A tryptophan on a helix of a Myxococcaceae methyltransferase lay at the center of the site for this nanobody. Its broad indole ring offered a surface to pack against, with a leucine next door and a loop bearing charged side chains just beyond. All structures and outcomes described here were predictions from a model, and none was checked by experiment.

Target sequence, possibly one domain of the protein: MEKAVARPELACELQDVVRAADHLLVPRGALFMVYPASRFGELTSVLWLHRMEPRTARWGHPLADRPAKLVLLHAIKAGRADLTVLPPLVLHGDDEHAFTDEVNAMLF

Starting nanobody: QVQLVESGGGLVQAGGSLRLSCAASGFTSSNNVVHWYRQAPGKEREWVAAIITSIGYTHYADSVKGRFTISRDNAKNTVYLQMNSLKPEDTAVYYCNVYARDDDGYYNDYWGQGTQVTVSS

This is the structural model for those sequences.
């Protein structure tokens, strides 16, 4: 499997999601995640335990002047340690469309 | 220049304990992921435990949770695996693996030679 997309639910442990992706992905396979911004530190630690290297990150803000709520992360199995932080995504009241478009662009 | 030396293996009766050591040298960064793996005769190598040395974040295989503890001594560049309540099924060669950034910024796996652990009935 060359790509995986994960949107962990509240009852799903991050370790289990990343372990499943590690099992399914070939070397250099891509993992795309949408995750709470507040748990970014844990996310990178779990990814690193599984040799997943973040390549891009994009922060999702409800409004431009508000703290990020989400991180959209692209990681590569056995990739280079070379992170690019992409321009932020600002979510407005009905920004589900814009958010969905950006996630779909990362997948395809 | 990178060197990993495992030690602490040996023969022990079931229910006993051993402490393995993985001493590392030659790495450009002290912040690494250190893994323990094991391989029994005729079986595939299996992951046992890991630690991120800078912050002490650990994770264990289900088969060893509650019995094994991975820890570090960063002053000595050494990672330990304390193995308690040993079972004959734990008999294997135990390998230290370090996932570390090289001089060119690429992450690589480095392997030790292994240390034999034998648990008798």
């Amino acid at each position: 499997m060359e790509k995986a997309v994960a949107r962990p639910e509240l009852a799903c442990e991050l370790q289990d999601v990343v372990r499943a992706a590690d099992h399914l992905l070939v070397p250099r396979g891509a993992l795309f995640m949408v995750y709470p911004a507040s748990r970014f530190g844990e996310l990178t630690s779990v990814l690193w335990l599984h040799r997943m290297e973040p390549r891009t990150a994009r922060w999702g803000h409800p409004l431009a002047d508000r703290p990020a709520k989400l991180v959209l992360l692209h990681a590569i199995k056995a990739g280079r340690a070379d992170l690019t932080v992409l321009p932020p995504l600002v979510l407005h009241g009905d920004d589900e469309h814009a958010f969905t478009d950006e996630v779909n662009a990362m997948l395809f | 220049q990178v060197q990993l030396v495992e030690s602490g293996g040996g023969l022990v009766q079931a229910g006993g304990s051993l402490r393995l050591s993985c001493a590392a040298s030659g790495f450009t960064s002290s912040n690494n992921v250190v893994h323990w793996y094991r391989q029994a005769p005729g079986k595939e190598r299996e992951w046992v435990a890991a630690i991120i040395t800078s912050i002490g974040y650990t994770h264990y295989a289900d088969s060893v949770k509650g019995r094994f503890t991975i820890s570090r001594d960063n002053a000595k560049n050494t990672v330990y695996l304390q193995m308690n309540s040993l079972k004959p099924e734990d008999t294997a060669v135990y390998y230290c693996n370090v996932y570390a950034r090289d001089d060119d910024g690429y992450y690589n796996d480095y392997w030790g030679q292994g240390t034999q652990v034998t648990v008798s009935s």

Residues are numbered sequentially along each chain, not by an antibody scheme. Changes were always made in the binder, and each design was compared with the parent sequence, the best found up to that point.

At the outset, the tryptophan, target W48, was surrounded by binder N31 and V33 in CDR1, I52 in CDR2, and Y99 and Y107 in CDR3. Binder H35, Y37, N97, Y99 and D109 gathered around target R51, while Y57 and H59 reached target Q15.

The first design combined I52L in CDR2 with Y107N in CDR3 and was favored by the calculation. Binder I52 had rested against target S45, W48 and L49, whereas leucine kept only W48. The tyrosine at 107 had lain against target W48, E53 and A81. Asparagine still touched W48 and added hydrogen bonds to target E53 and the G79 backbone, so its small amide may have suited this polar edge. Elsewhere, binder H35 bonded to the target L49 backbone and binder W47 met target R19 and H50, though a few other contacts lapsed. Neither change could be credited alone, and both entered the parent sequence.

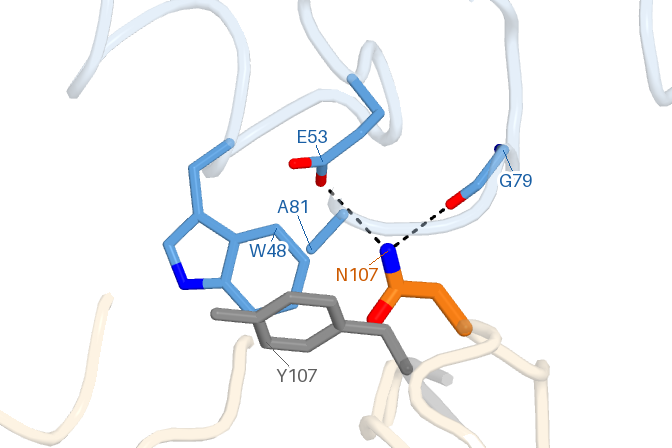
Y107N beside target W48, E53, G79 and A81, with the old side chain gray, the new one orange and target residues blue. In every panel, a dashed line is a polar contact in that particular model; only those that persist from model to model count as bonds in the text.

A design carrying I55H, Y99D, G105W and N107D was strongly disfavored. The binder shifted, and position 55 in CDR2 went from grazing target S45 to lying against target E42. Aspartate at 99 packed and hydrogen-bonded with target W48 but lost the tyrosine's hold on target R51. Binder G105 had formed a backbone-to-backbone hydrogen bond with target A81, yet neither W105 nor D107 made a lasting contact. Placing a carboxylate where an amide had bonded to acidic target E53 was one plausible cost.

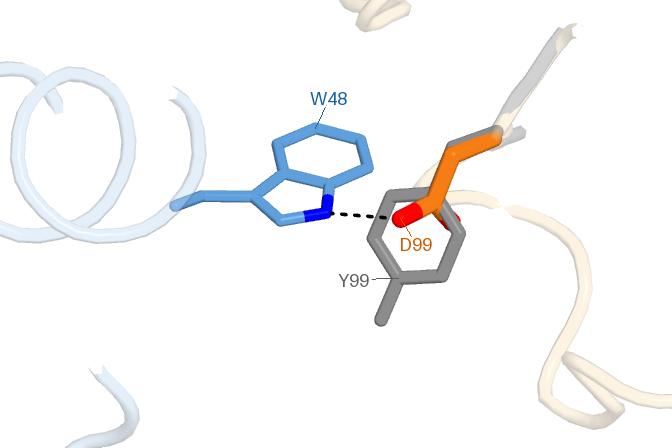
Y99D near target W48, with the old binder laid onto the new pose.

G105D, tried alone in CDR3, was also strongly disfavored by the calculation. The aspartate formed a salt bridge with target R55, touched target G79 and bonded to the target R80 backbone, but the glycine's link to target A81 was gone. In the shifted pose, binder V33 left target L49, binder Y37 left target R51 and binder W47 left target R19. In this parent sequence, the new salt bridge apparently did not repay the disturbance to the center of the interface.

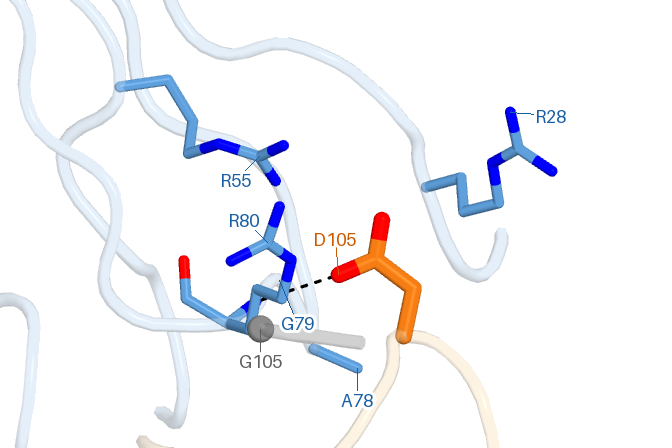
G105D among target R28, R55, A78, G79 and R80, with the old binder laid onto the new pose.

Pairing G105T with N107D gave a design that the calculation heavily disfavored. No reliable binding arrangement emerged, so new contacts could not be read. Threonine might have restricted the backbone that met target A81, and aspartate might have been repelled by target E53, but the effects could not be separated.

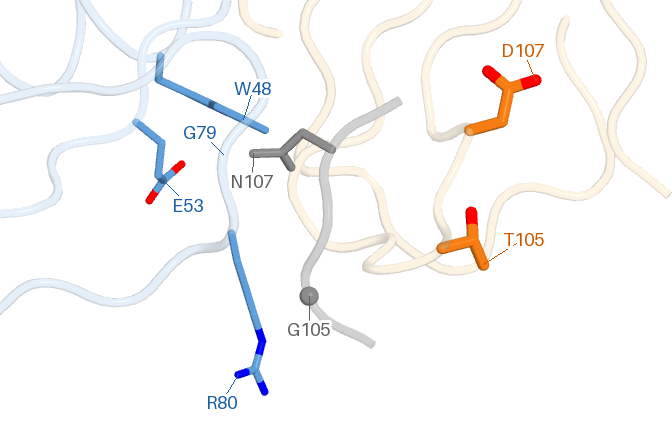
N107D and G105T with target W48, E53, G79 and R80, the variant laid onto the earlier design's pose.

H35E in CDR1 together with Y99E in CDR3 was disfavored by a wide margin. The model could not place this binder with confidence. Binder H35 had bonded to the target L49 backbone and packed against target R51, while binder Y99 had contacted target W48 and R51. Glutamates might seem natural partners for an arginine, but these rings probably supplied a fit that charge could not replace.

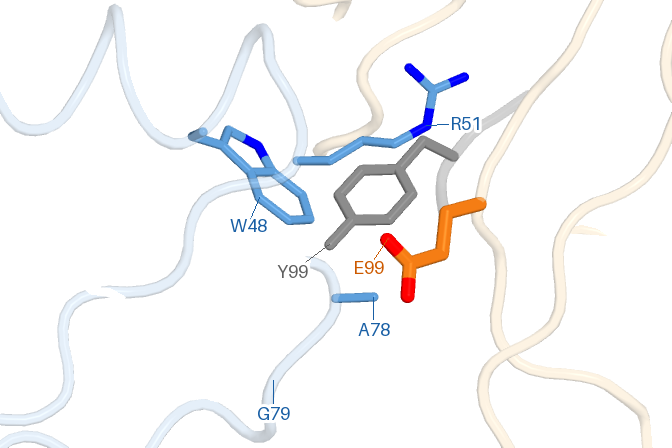
Y99E with target W48, R51, A78 and G79, the variant laid onto the earlier design's pose.

The calculation favored the single change Y57L in CDR2. Tyrosine had hydrogen-bonded to target Q15 and leaned on target Q15, V46 and L49. Leucine gave up Q15 and settled against target S45, V46 and L49, a largely nonpolar helical patch. Binder N31 also gained a backbone hydrogen bond to target W48, while binder Y99 lost its bond to the target R51 backbone. Compact hydrophobic packing seemed to be worth more here than the tyrosine's hydrogen bond, and L57 joined the parent sequence.

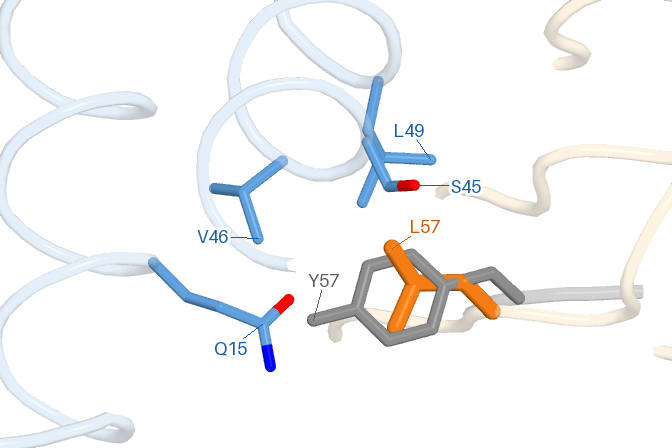
Y57L with target Q15, S45, V46 and L49.

D103E and G105D, both in CDR3, were together disfavored. Binder D103 had had no stable partner, and both new side chains merely brushed target R80. The backbone bond from position 105 to target A81 disappeared, as did the contacts of binder N31 and V33 with target W48 and of binder H35 with target R51. Acidic groups near an arginine again seemed a poor exchange for central contacts.

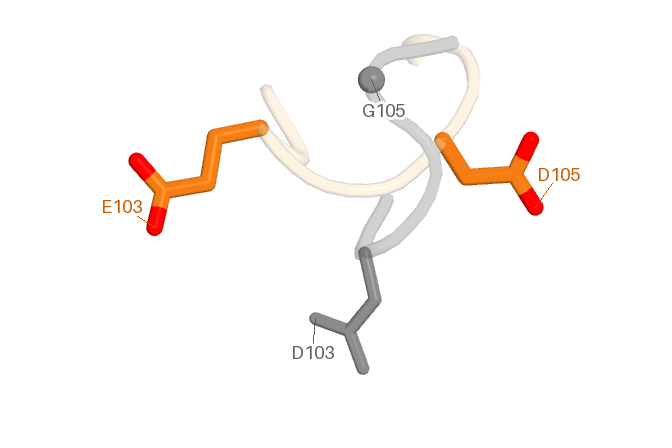
G105D and D103E, with the old binder laid onto the new pose and no target residue close enough to be drawn.

The next design carried A50G, I55F, Y99F and G105S, and the calculation strongly disfavored it. Its position on the target was uncertain. Glycine removed the binder A50 methyl group that had touched target L49, and phenylalanine added bulk at 55 near target S45. Position 99 kept its ring but lost its hydroxyl, while serine replaced the glycine bonded to target A81. Any of these could have contributed.

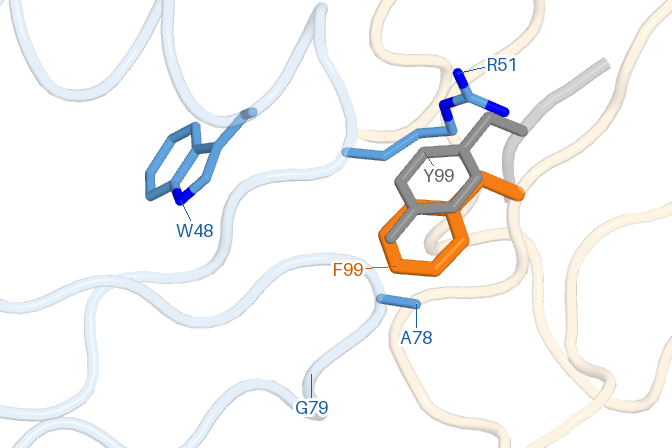
Y99F with target W48, R51, A78 and G79.

S29T and N32Y in CDR1, combined with G105D and N107P in CDR3, were favored by the calculation. Neither CDR1 position had a steady target contact before or after. Proline gave up the asparagine's contacts with target W48, E53 and G79 in exchange for packing against target A78 and G79. This time D105 kept the backbone bond to target A81 and also packed against that residue. Binder N31 lost its backbone bond to target W48, and binder D109 no longer packed on target R51, though their salt bridge remained.

Proline may have shaped the loop so that it could accommodate the aspartate, although no design isolated that effect. The outcome of G105D evidently depended on the surrounding sequence. All four changes passed into the parent sequence.

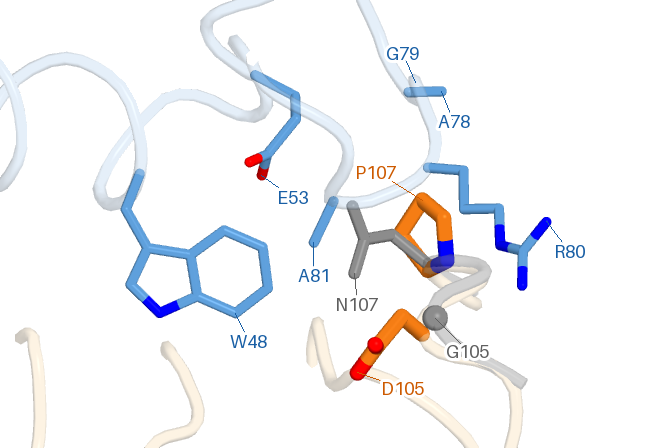
N107P and G105D with target W48, E53, A78, G79, R80 and A81.

V33W, A50P, L57I and D109Y made a design that was sharply disfavored. The prediction did not settle on a trustworthy complex. Binder V33, A50 and L57 had all packed around target L49, where a bulky indole, a proline or a differently branched chain could have spoiled the fit. Tyrosine at 109 also removed the charge that had paired with target R51.

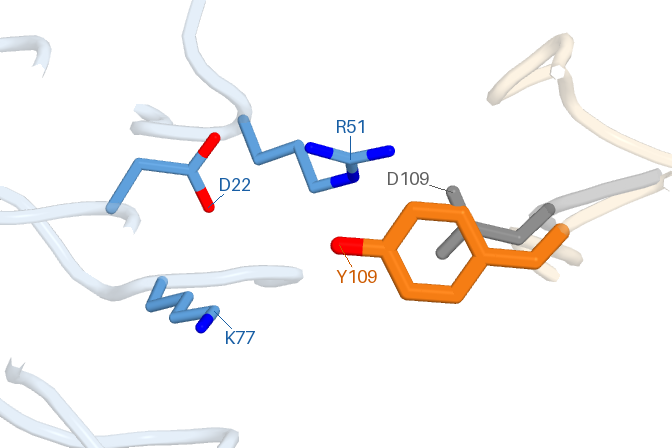
D109Y with target D22, R51 and K77, the variant laid onto the earlier design's pose.

The calculation strongly disfavored the combination of L57V, Y99R, A100K and P107L. Again there was no dependable pose. Valine shortened the side chain covering target S45, V46 and L49, and leucine replaced the proline against target A78 and G79. Arginine at 99 and lysine at 100, where alanine had only skimmed target W48, brought positive charge toward the region of target R51, possibly causing repulsion.

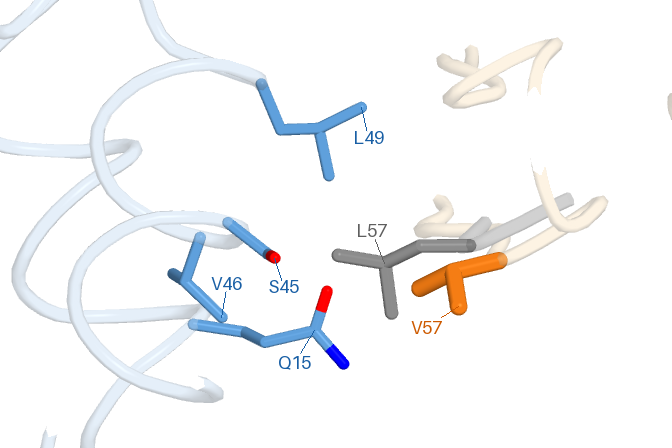
L57V with target Q15, S45, V46 and L49, the variant laid onto the earlier design's pose.

With V33L, I55H, T58N and R101P, the design was heavily disfavored. It too lacked a convincing placement. In the parent sequence, binder R101 in CDR3 packed against target W48 and A81 and formed a salt bridge with target E53, a role proline could not be expected to fill. Leucine enlarged position 33 against target W48 and L49. Binder I55 and T58 had made only glancing contacts, though their changes could not be cleared of blame.

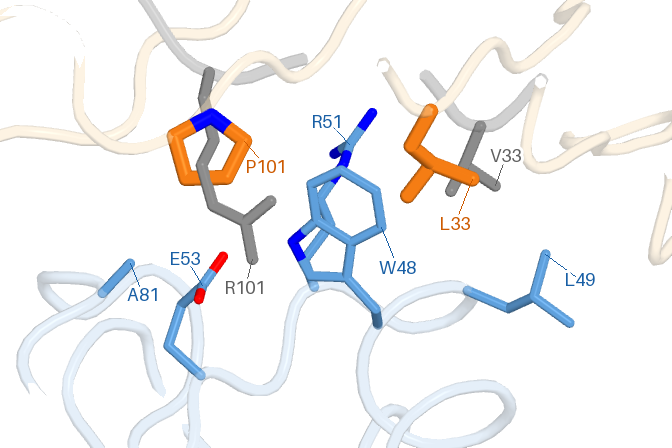
R101P and V33L with target W48, L49, R51, E53 and A81.

Y99P on its own was strongly disfavored by the calculation. The binder could no longer be positioned reliably. Proline removed the aromatic ring that had lain against both target W48 and R51, and it also constrained the CDR3 backbone. Either effect could have explained the result, which tied a large loss to this position alone.

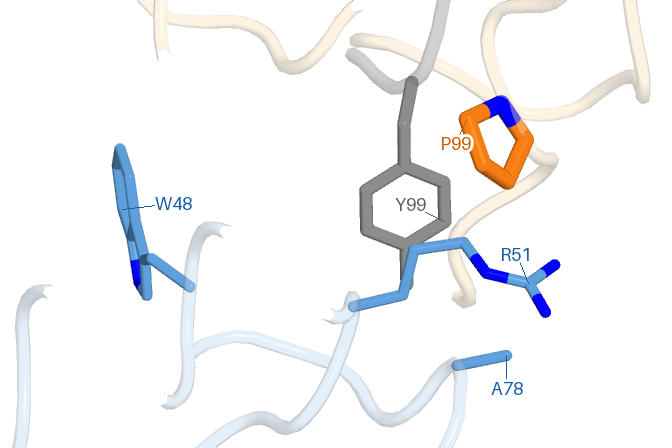
Y99P with target W48, R51 and A78.

D105N was neither favored nor disfavored. Like aspartate, asparagine packed against target A81 and kept the backbone bond to it. The negative charge therefore appeared dispensable in this loop. The parent sequence retained D105.

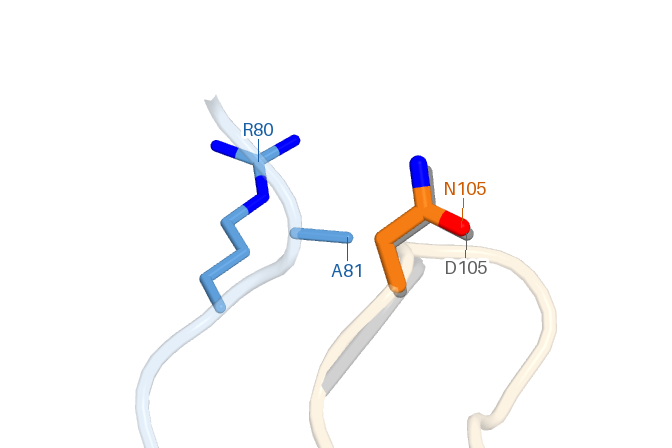
D105N with target R80 and A81.

The calculation disfavored P107W. Tryptophan gained a hydrogen bond to target E53 but lost the proline's packing against target A78 and G79. Binder V33, L52 and Y99 all lost their packing on target W48, suggesting that the large ring, or the loss of proline's rigidity, had unsettled the center of the interface.

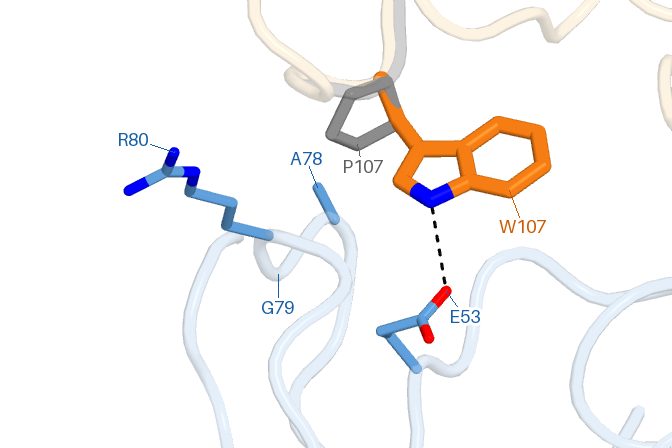
P107W with target E53, A78, G79 and R80.

T58Y in CDR2 with D104Q in CDR3 left the calculation essentially indifferent. Threonine had been in slight contact with target Q15 and L49, and tyrosine bonded to Q15 through its backbone. Position 104 kept its backbone bond to target R80. Both interactions used the main chain, which may explain why the side chains mattered little. Neither change was kept.

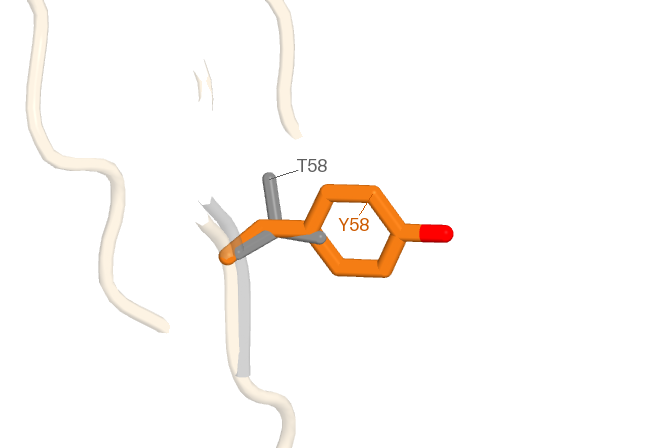
T58Y, with no target residue close enough to be drawn.

The best design overall carried S29T, N32Y, I52L, Y57L, G105D and Y107P relative to the start. The calculation strongly favored it over the starting nanobody and predicted its interface with confidence.

Final nanobody: QVQLVESGGGLVQAGGSLRLSCAASGFTTSNYVVHWYRQAPGKEREWVAAILTSIGLTHYADSVKGRFTISRDNAKNTVYLQMNSLKPEDTAVYYCNVYARDDDDYPNDYWGQGTQVTVSS

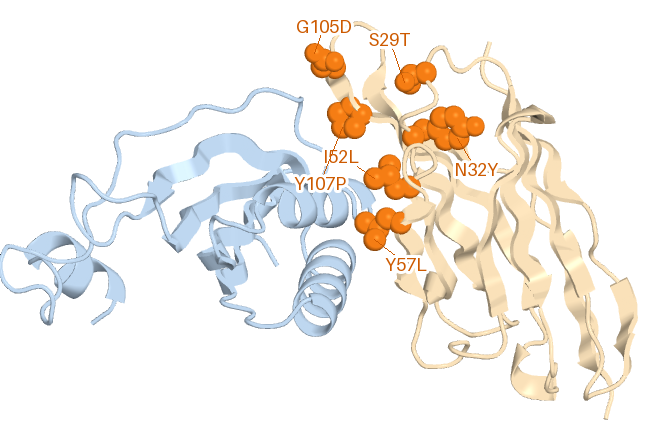
The whole final complex, with the target pale blue, the binder pale orange and side chains that differ from the start as orange spheres.

The predictions favored a binder that enclosed target W48 and L49 with modest hydrophobic side chains, V33, A50, L52 and L57, of which leucine at 57 had the most direct support. They favored keeping tyrosine at binder 99, against target W48 and R51, since every design that replaced it fared far worse, although only proline was tried alone. In the best model, target R51 was also held by binder H35, the hydrogen-bonding Y37 and N97, and the acidic D109. Binder R101 supplied a positive charge for target E53, while binder W47 and H59 covered target R19 and H50.

Along the target loop from A78 to A81, the predictions favored proline at binder 107 and backbone hydrogen bonds from 104 and 105, with aspartate or asparagine serving equally at 105 in that setting. They argued against tryptophan at 107 and, less directly, against aspartate at 107 or charged replacements at 35 and 99. Above all, they disfavored gaining a peripheral salt bridge or hydrogen bond at the expense of contacts around target W48, L49 and R51.